The target is a cupin domain-containing protein.

Target sequence: MERVSIDEVKPNAVGSDVDRRGLSEPLGATDVAVNHYRLDPGERFSGGLHAHMDQEELFVVVEGEATFETPDEPVTVGAGEAVRFAPGEFQSGKNDGDEPVVALALGAPRESEDVRIPQKCPACGHEDMRAIPGDDGFDLRCPECDAELEG

Starting minibinder: DVLEDILKKFEKAKERFQRFYQRHKEAIAKNPEAEKELKKLAELLSNFDAYLYYYQKNEDKDEKDLEKYHKNFKKNYKKEMLRLFLILRQ

Co-folded model of the target and the binder:
Amino acid sequence: MERVSIDEVKPNAVGSDVDRRGLSEPLGATDVAVNHYRLDPGERFSGGLHAHMDQEELFVVVEGEATFETPDEPVTVGAGEAVRFAPGEFQSGKNDGDEPVVALALGAPRESEDVRIPQKCPACGHEDMRAIPGDDGFDLRCPECDAELEG
Amino acid sequence: DVLEDILKKFEKAKERFQRFYQRHKEAIAKNPEAEKELKKLAELLSNFDAYLYYYQKNEDKDEKDLEKYHKNFKKNYKKEMLRLFLILRQ
């Protein structure tokens, strides 16, 4: 059994001002990713639309109201509410309001290896390329034709 | 040699950062959020560069610490690079 105080966990986001704290590592969690966020007005959970093809992701809002962009209608999630994004569902969460958002982001399984982004393949026109992590950055690979390019 | 391998990979990461910057510099300049994220990426590179400098000067080299620091650098750098790329796609 492991216990942590969230206030004592160092934020993971250096220099970006987003208060994101990873709880899985200090808790020794193996199957779930747990991140605590405090977003001031105008801050984001992620940089933009993306989909985890191999991970479900949940957001539990404790304070404030988060807005999640999707390919369809935006979804607002307020205090005491939660939202789930199934594998393959595109989303990007942010604080469009005037007050702080406090939320937990959960992902299962803990690691995601297949992230899709809205980048069109220049070779075959497929709409969403796969981000491939490497030792010196990331590459983009088309899941349809295997074309590769630098991110 | 672990250090030689890490130095080679880090040089490649810096070269790729420069190419990424050159491809996106005009879009970054027009987007304050992207500029903020670019500064964070530059800070990650500068911090690892400084770490490697002092590691090479240290008589009592801790290779386990080097590998751990490099692993954390790669993880953080990939996340922030992808975050910036997504910001520019918005």

All structures and binding outcomes described here are computed predictions, not measurements.

Problem: How does the starting binder respond to K12->L, K40->H, N72->Q and K75->E? K12 in helix 1 touches target D136, and K40 in helix 2 lies along target V14, G15 and S16, hydrogen bonding to S16. The other two have no steady partner.

Solution: Predicted affinity rises, making this candidate the current lead. L12 still touches target D136, H40 meets target G15 and S16 without the hydrogen bond, and E75 sits near the like-charged target E25. These contacts do not explain the gain.

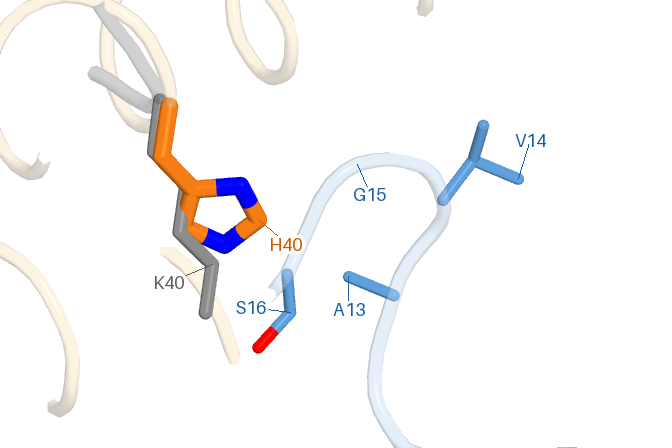
K40->H beside target A13, V14, G15 and S16, with the old side chain gray, the new one orange and the target blue. Only one of the repeated predictions is pictured each time, with dashes for its possible hydrogen bonds; the text goes by what most predictions agree on, which may be fewer bonds.

Problem: What do E43->R and L44->M do in helix 2? E43 grazes target V14 and G15, while L44 makes no lasting contact.

Solution: Predicted affinity holds about level, so the current lead stays. R43 hydrogen bonds to the backbone of target G15, apparently to little effect, and M44 finds no partner.

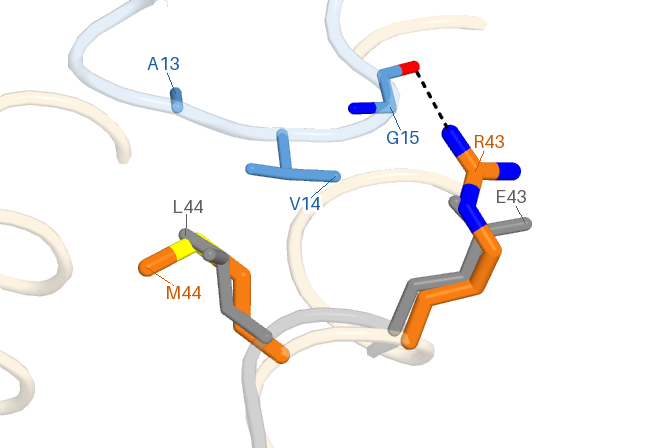
E43->R and L44->M near target A13, V14 and G15.

Problem: What follows from N47->A, M81->S, F85->E and L86->Q? N47 brushes target V14. In helix 3, M81 rests on target F138, F85 on target I117, F138, L140 and G151, and L86 on target G47, G48, H50 and I117.

Solution: Predicted affinity falls sharply, and the candidate cannot be placed reliably on the target. Putting three polar side chains against a largely hydrophobic surface probably removes the core of the interface.

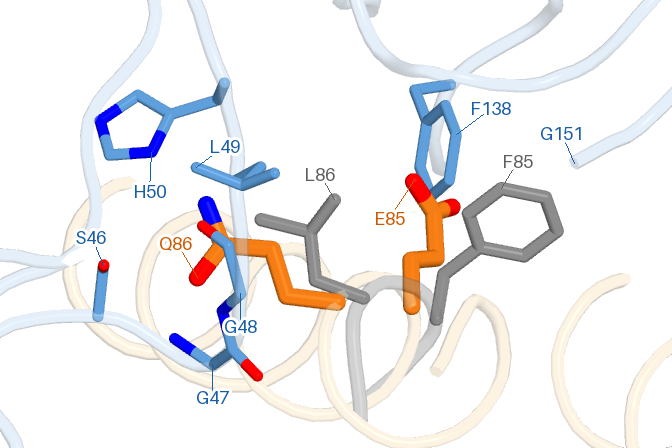
F85->E and L86->Q, laid onto the earlier pose, with target G47, G48, H50, F138 and G151.

Problem: How do L7->K, H40->R, K78->E and K79->D compare with the current lead? L7 has no steady contact, H40 touches target G15 and S16, K78 touches target P133 and G134, and K79 sits near the positive target R20.

Solution: There is little change in predicted affinity, and none is kept. D79 forms a salt bridge with target R20, and R40 hydrogen bonds to target S16. However, the pose shifts and helix 1 loses salt bridges to target D135 and D136, which may cancel the gains.

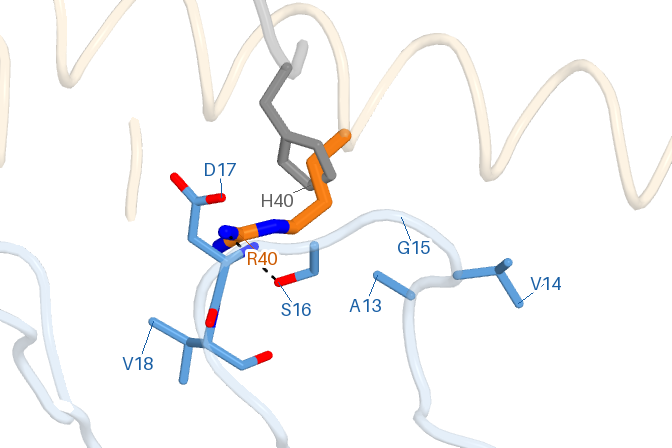
H40->R beside the target stretch from A13 to V18.

Problem: What happens with Y69->A, K71->R, E80->D and R83->D in helix 3? Y69 and K71 lack steady partners, E80 pairs with target R20, and R83 touches target S46 and hydrogen bonds to the target backbone at R44 and F45.

Solution: Predicted affinity rises, and all four mutations enter the current lead. In a shifted pose, R71 forms a salt bridge with target E25, D80 keeps the bridge to target R20, and D83 hydrogen bonds to the backbone of target G47. Better charge matching may help, though no mutation is tested alone.

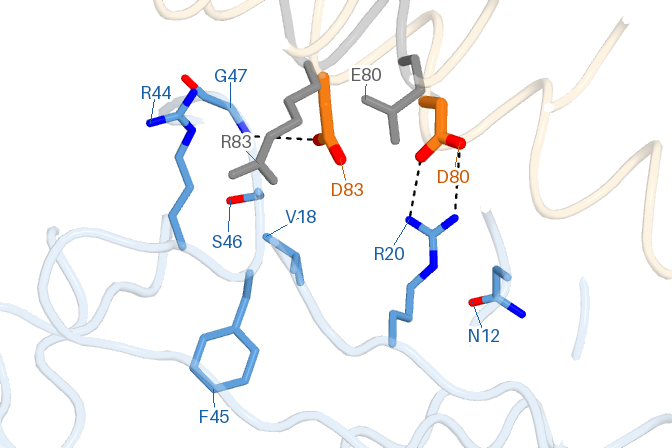
R83->D and E80->D with target N12, R20, R44, F45, S46 and G47.

Problem: Where do F20->Y, R23->M, K79->R and L82->M take the design? F20 lies against target D136 and G137, and R23 bridges to target D136 and E150. K79 meets target R20 and the F45 backbone, while L82 covers target V115 and F138.

Solution: Predicted affinity falls a long way. The pose moves, Y20 turns to target G151, M23 makes no steady contact, R79 lacks the backbone bond and M82 loses target V115. Removing both salt bridges at position 23 is a plausible part of the cost.

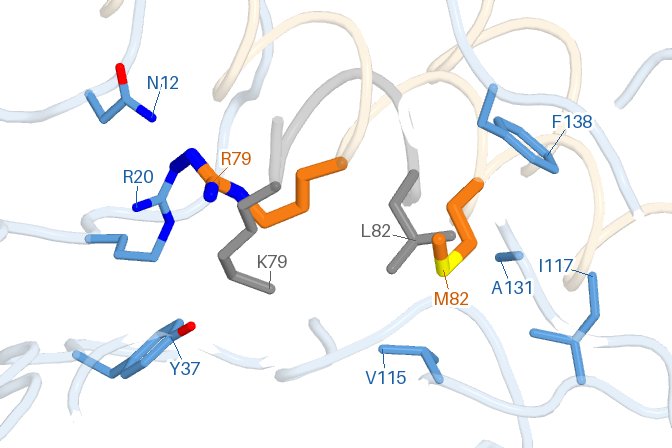
K79->R and L82->M among target R20, Y37, V115, I117 and F138.

Problem: What is the effect of E33->R, E43->D and L82->F? E33 forms a salt bridge with target R44, E43 skims target V14 to S16, and L82 sits on target V115 and F138.

Solution: This candidate's predicted affinity falls. R33 brings a positive charge up to target R44, D43 touches target G15, and F82 adds target H50 and A131 to its contacts. Charge repulsion or the bulk of the ring could be responsible.

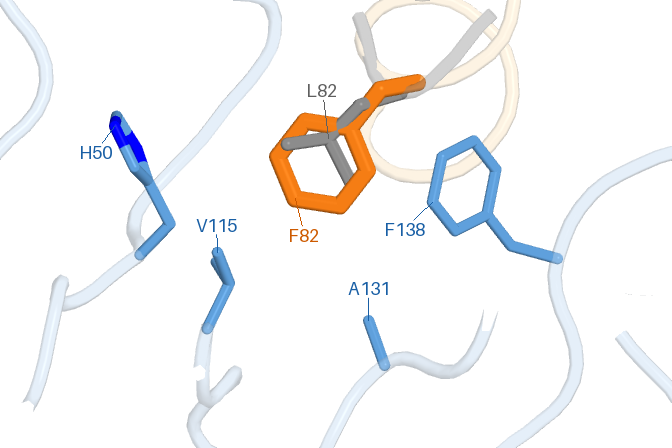
L82->F with target H50, V115, A131 and F138.

Problem: How does the pair E43->L and R89->T fare? E43 lightly touches target V14 to S16, while R89 leans on target I117 and hydrogen bonds to target Q119.

Solution: Predicted affinity falls. L43 settles against target G15, but T89 only grazes target Q119. Threonine is probably too short to replace arginine's packing and hydrogen bond.

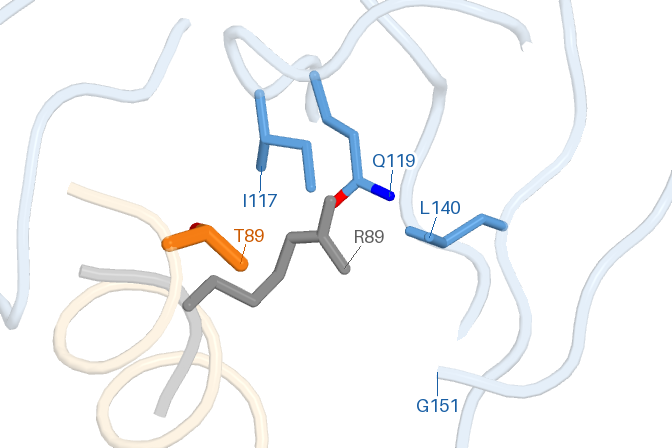
R89->T near target I117, Q119, L140 and G151.

Problem: What comes of E33->L, E43->D and N76->S? E33 pairs with target R44, E43 brushes target V14 to S16, and N76 rests against target N12.

Solution: The result is a steep fall in predicted affinity. All three new side chains make only glancing contact. Losing the salt bridge to target R44 again coincides with a decline, and weaker packing at target N12 may add to it.

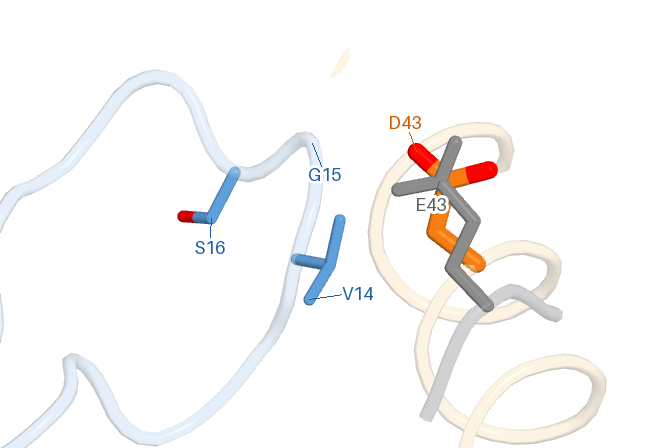
E43->D beside target V14, G15 and S16.

Problem: What if helix 3 takes R71->E and K78->G? R71 forms a salt bridge with target E25, close to target R110, and K78 forms one with target E113.

Solution: Predicted affinity falls, and neither new residue holds a target contact. The two lost bridges are a likely cause, and glycine may also loosen the helix.

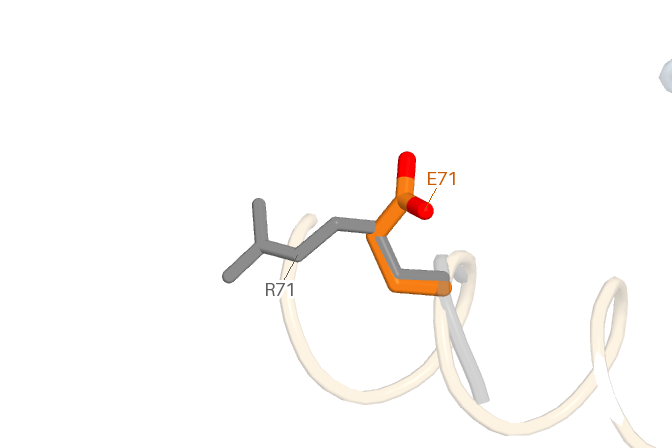
R71->E, with the old binder laid onto the new pose and no target residue close enough to draw.

Problem: How does a candidate with R16->M, R19->D, L82->F and D83->N perform? R16 touches target D135, and R19 target D135 and D136. L82 contacts target V115 and F138, and D83 target S46 and G47.

Solution: Its predicted affinity falls. M16 stays on target D135, N83 keeps a hydrogen bond to target G47 and F82 spreads onto target H50 and I117. D19 loses contact, perhaps repelled by the acidic loop. For a second time, the wider contacts of F82 come without a net gain.

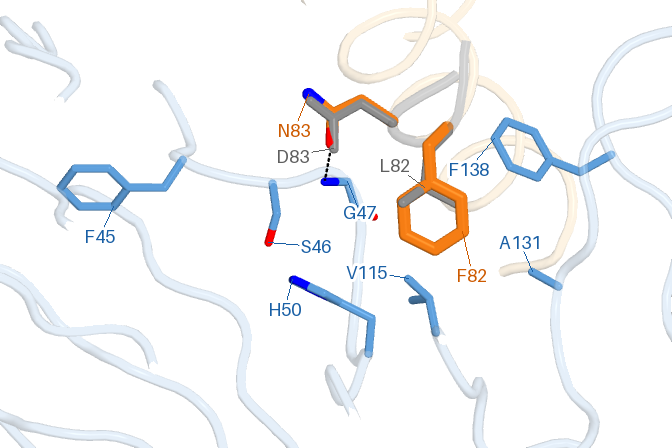
L82->F and D83->N with target S46, G47, H50, V115 and F138.

Problem: What do K68->P, R71->I, K79->D and L86->Q bring? K68 grazes target E25 and R71 bridges to it. K79 meets target R20 and F45, and L86 lies on target G47, G48 and H50.

Solution: Predicted affinity falls heavily, with no dependable pose. Proline may disrupt helix 3, and isoleucine cannot form a salt bridge. Both candidates carrying L86->Q have now lost their pose, which suggests that the leucine matters.

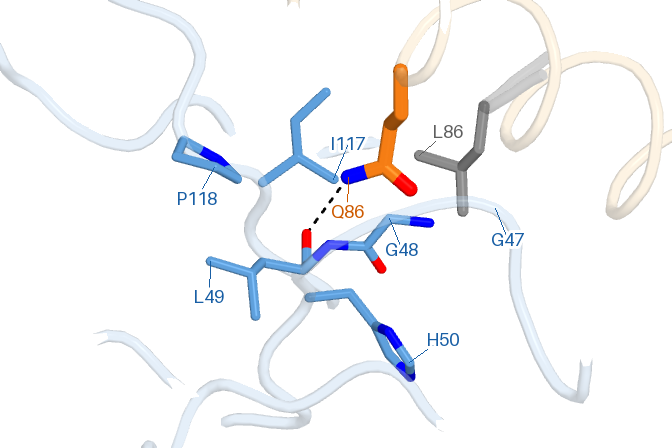
L86->Q near target G47, G48, L49, H50, I117 and P118.

Problem: What changes with E15->W, R19->N, K74->Q and I87->A? E15 and K74 have no steady partners, R19 touches target D135 and D136, and I87 touches target G47.

Solution: Predicted affinity is essentially unchanged, and the current lead stands. W15 reaches target D135, N19 hydrogen bonds to that residue's backbone, and A87 draws back from target G47. Small gains and losses may balance.

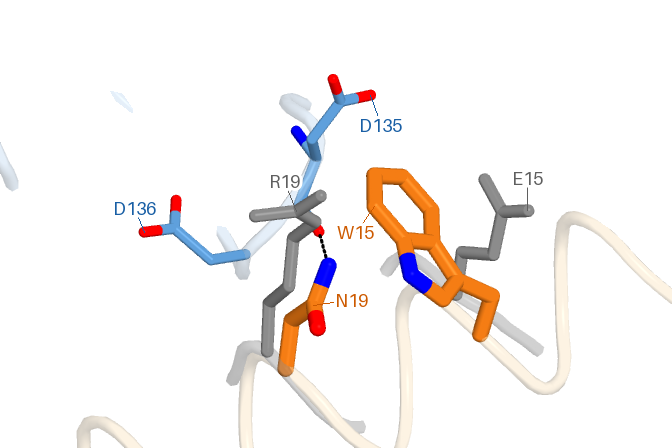
R19->N and E15->W beside target D135 and D136.

Problem: How does the binder respond to H24->K, E43->L and K68->R? Each old residue makes only light contact: H24 with target D136 and G151, E43 with target V14 to S16, and K68 with target E25.

Solution: Predicted affinity rises, and the candidate becomes the current lead. K24 hydrogen bonds to the backbone of target G151, L43 lies against target G15 and S16, and R68 against target E25. Firming up three marginal contacts probably helps. It also points to R89->T as the likelier liability in the earlier candidate with E43->L.

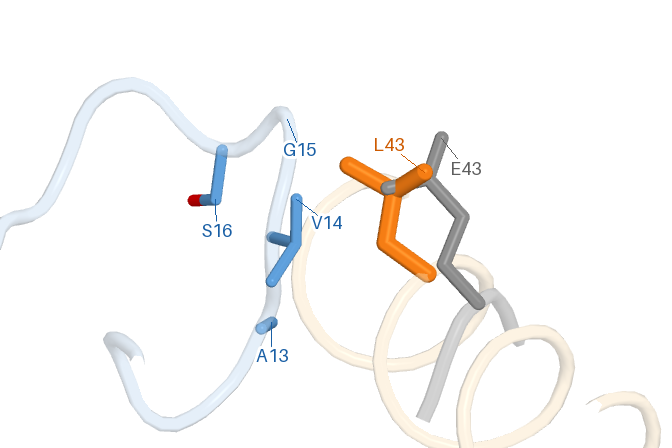
E43->L with target A13, V14, G15 and S16.

Problem: What results from R16->K and L86->A? R16 forms a salt bridge with target D135, and L86 covers target G47, G48 and H50.

Solution: A large fall in predicted affinity follows, and no reliable complex emerges. Lysine preserves the charge while alanine removes most of a hydrophobic side chain, so position 86 is the stronger suspect, though it never changes alone.

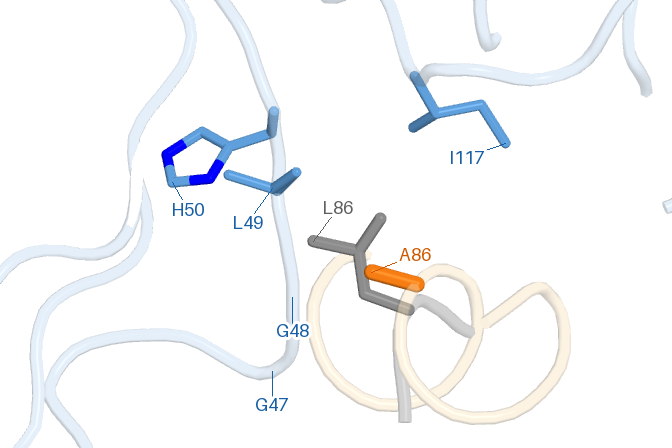
L86->A near target G47, G48, L49, H50 and I117.

Problem: How do L44->M, E75->P, I87->L and Q90->K play out? L44 skims target N12 and A13, and E75 bridges to target R110. I87 touches target G47, and Q90 hydrogen bonds to target R44 and G47.

Solution: Predicted affinity falls. M44 and P75 have no steady contact, L87 stays on target G47, and K90 places a positive charge beside target R44. That repulsion, the lost bridge and a proline within helix 3 could each contribute.

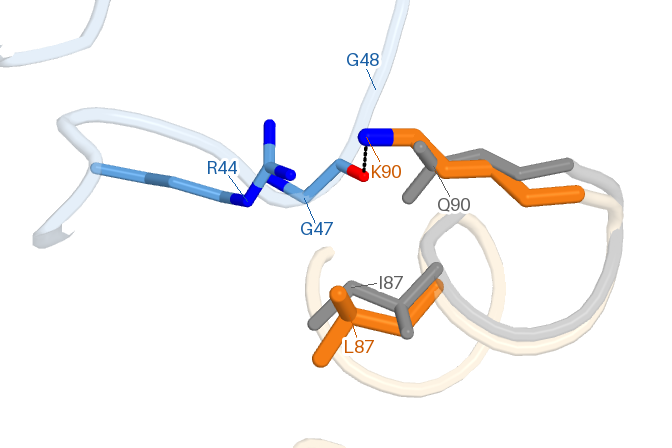
Q90->K and I87->L with target R44, G47 and G48.

Problem: What do R23->K and N76->D do? R23 holds target D136 through a salt bridge and a backbone hydrogen bond. N76 touches target N12 and hydrogen bonds to target R20.

Solution: Predicted affinity rises, and both mutations are kept. K23 bridges to both target D136 and E150, while D76 forms a salt bridge with target R20. The added charge pairs are the likely reason, though their shares cannot be separated.

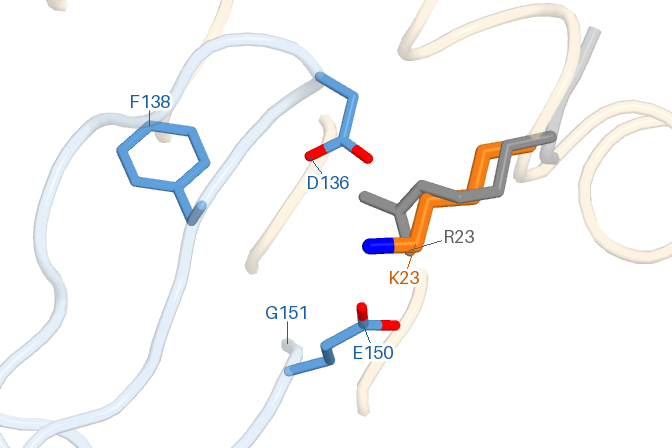
R23->K among target D136, F138, E150 and G151.

That candidate is the best overall, with predicted affinity far above the start. It carries K12->L, R23->K, H24->K, K40->H, E43->L, K68->R, Y69->A, K71->R, N72->Q, K75->E, N76->D, E80->D and R83->D.

Final sequence: DVLEDILKKFELAKERFQRFYQKKKEAIAKNPEAEKELKHLALLLSNFDAYLYYYQKNEDKDEKDLERAHRQFKEDYKKDMLDLFLILRQ

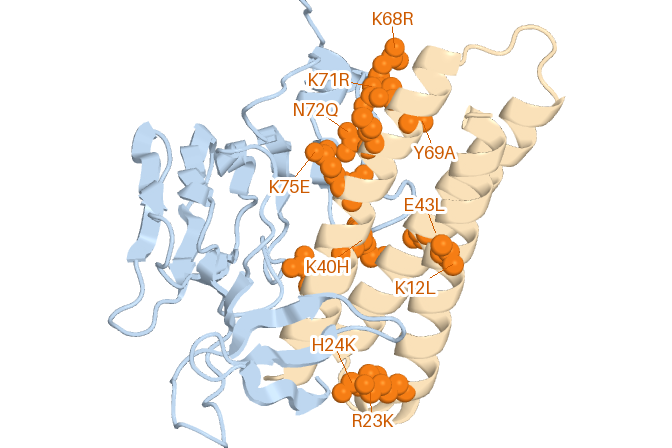
The final complex, with the target pale blue, the binder pale orange and side chains that differ from the start as orange spheres.

The predictions favor a hydrophobic face on helix 3. Binder M81, L82 and F85 cover the target patch of V115, I117, F138 and L140, while binder L86 fits against target G47, G48 and H50. Leucine appears the best choice tried at both 82 and 86, although every comparison involves several mutations.

Around that core, they favor complementary charges: acids at binder 76 and 80 for target R20 and at 33 for target R44, and bases at binder 23 for target D136 and E150 and at 71 for target E25. The long binder R89 reaches target Q119, binder K24 and D83 hydrogen bond to the target backbone, and binder H40 and L43 lie along the target loop around S16.

The predictions argue against polar or small residues on the hydrophobic face, proline or glycine within helix 3, positive charges at binder 33 or 90 beside target R44, and an acid at binder 19 facing target D135 and D136.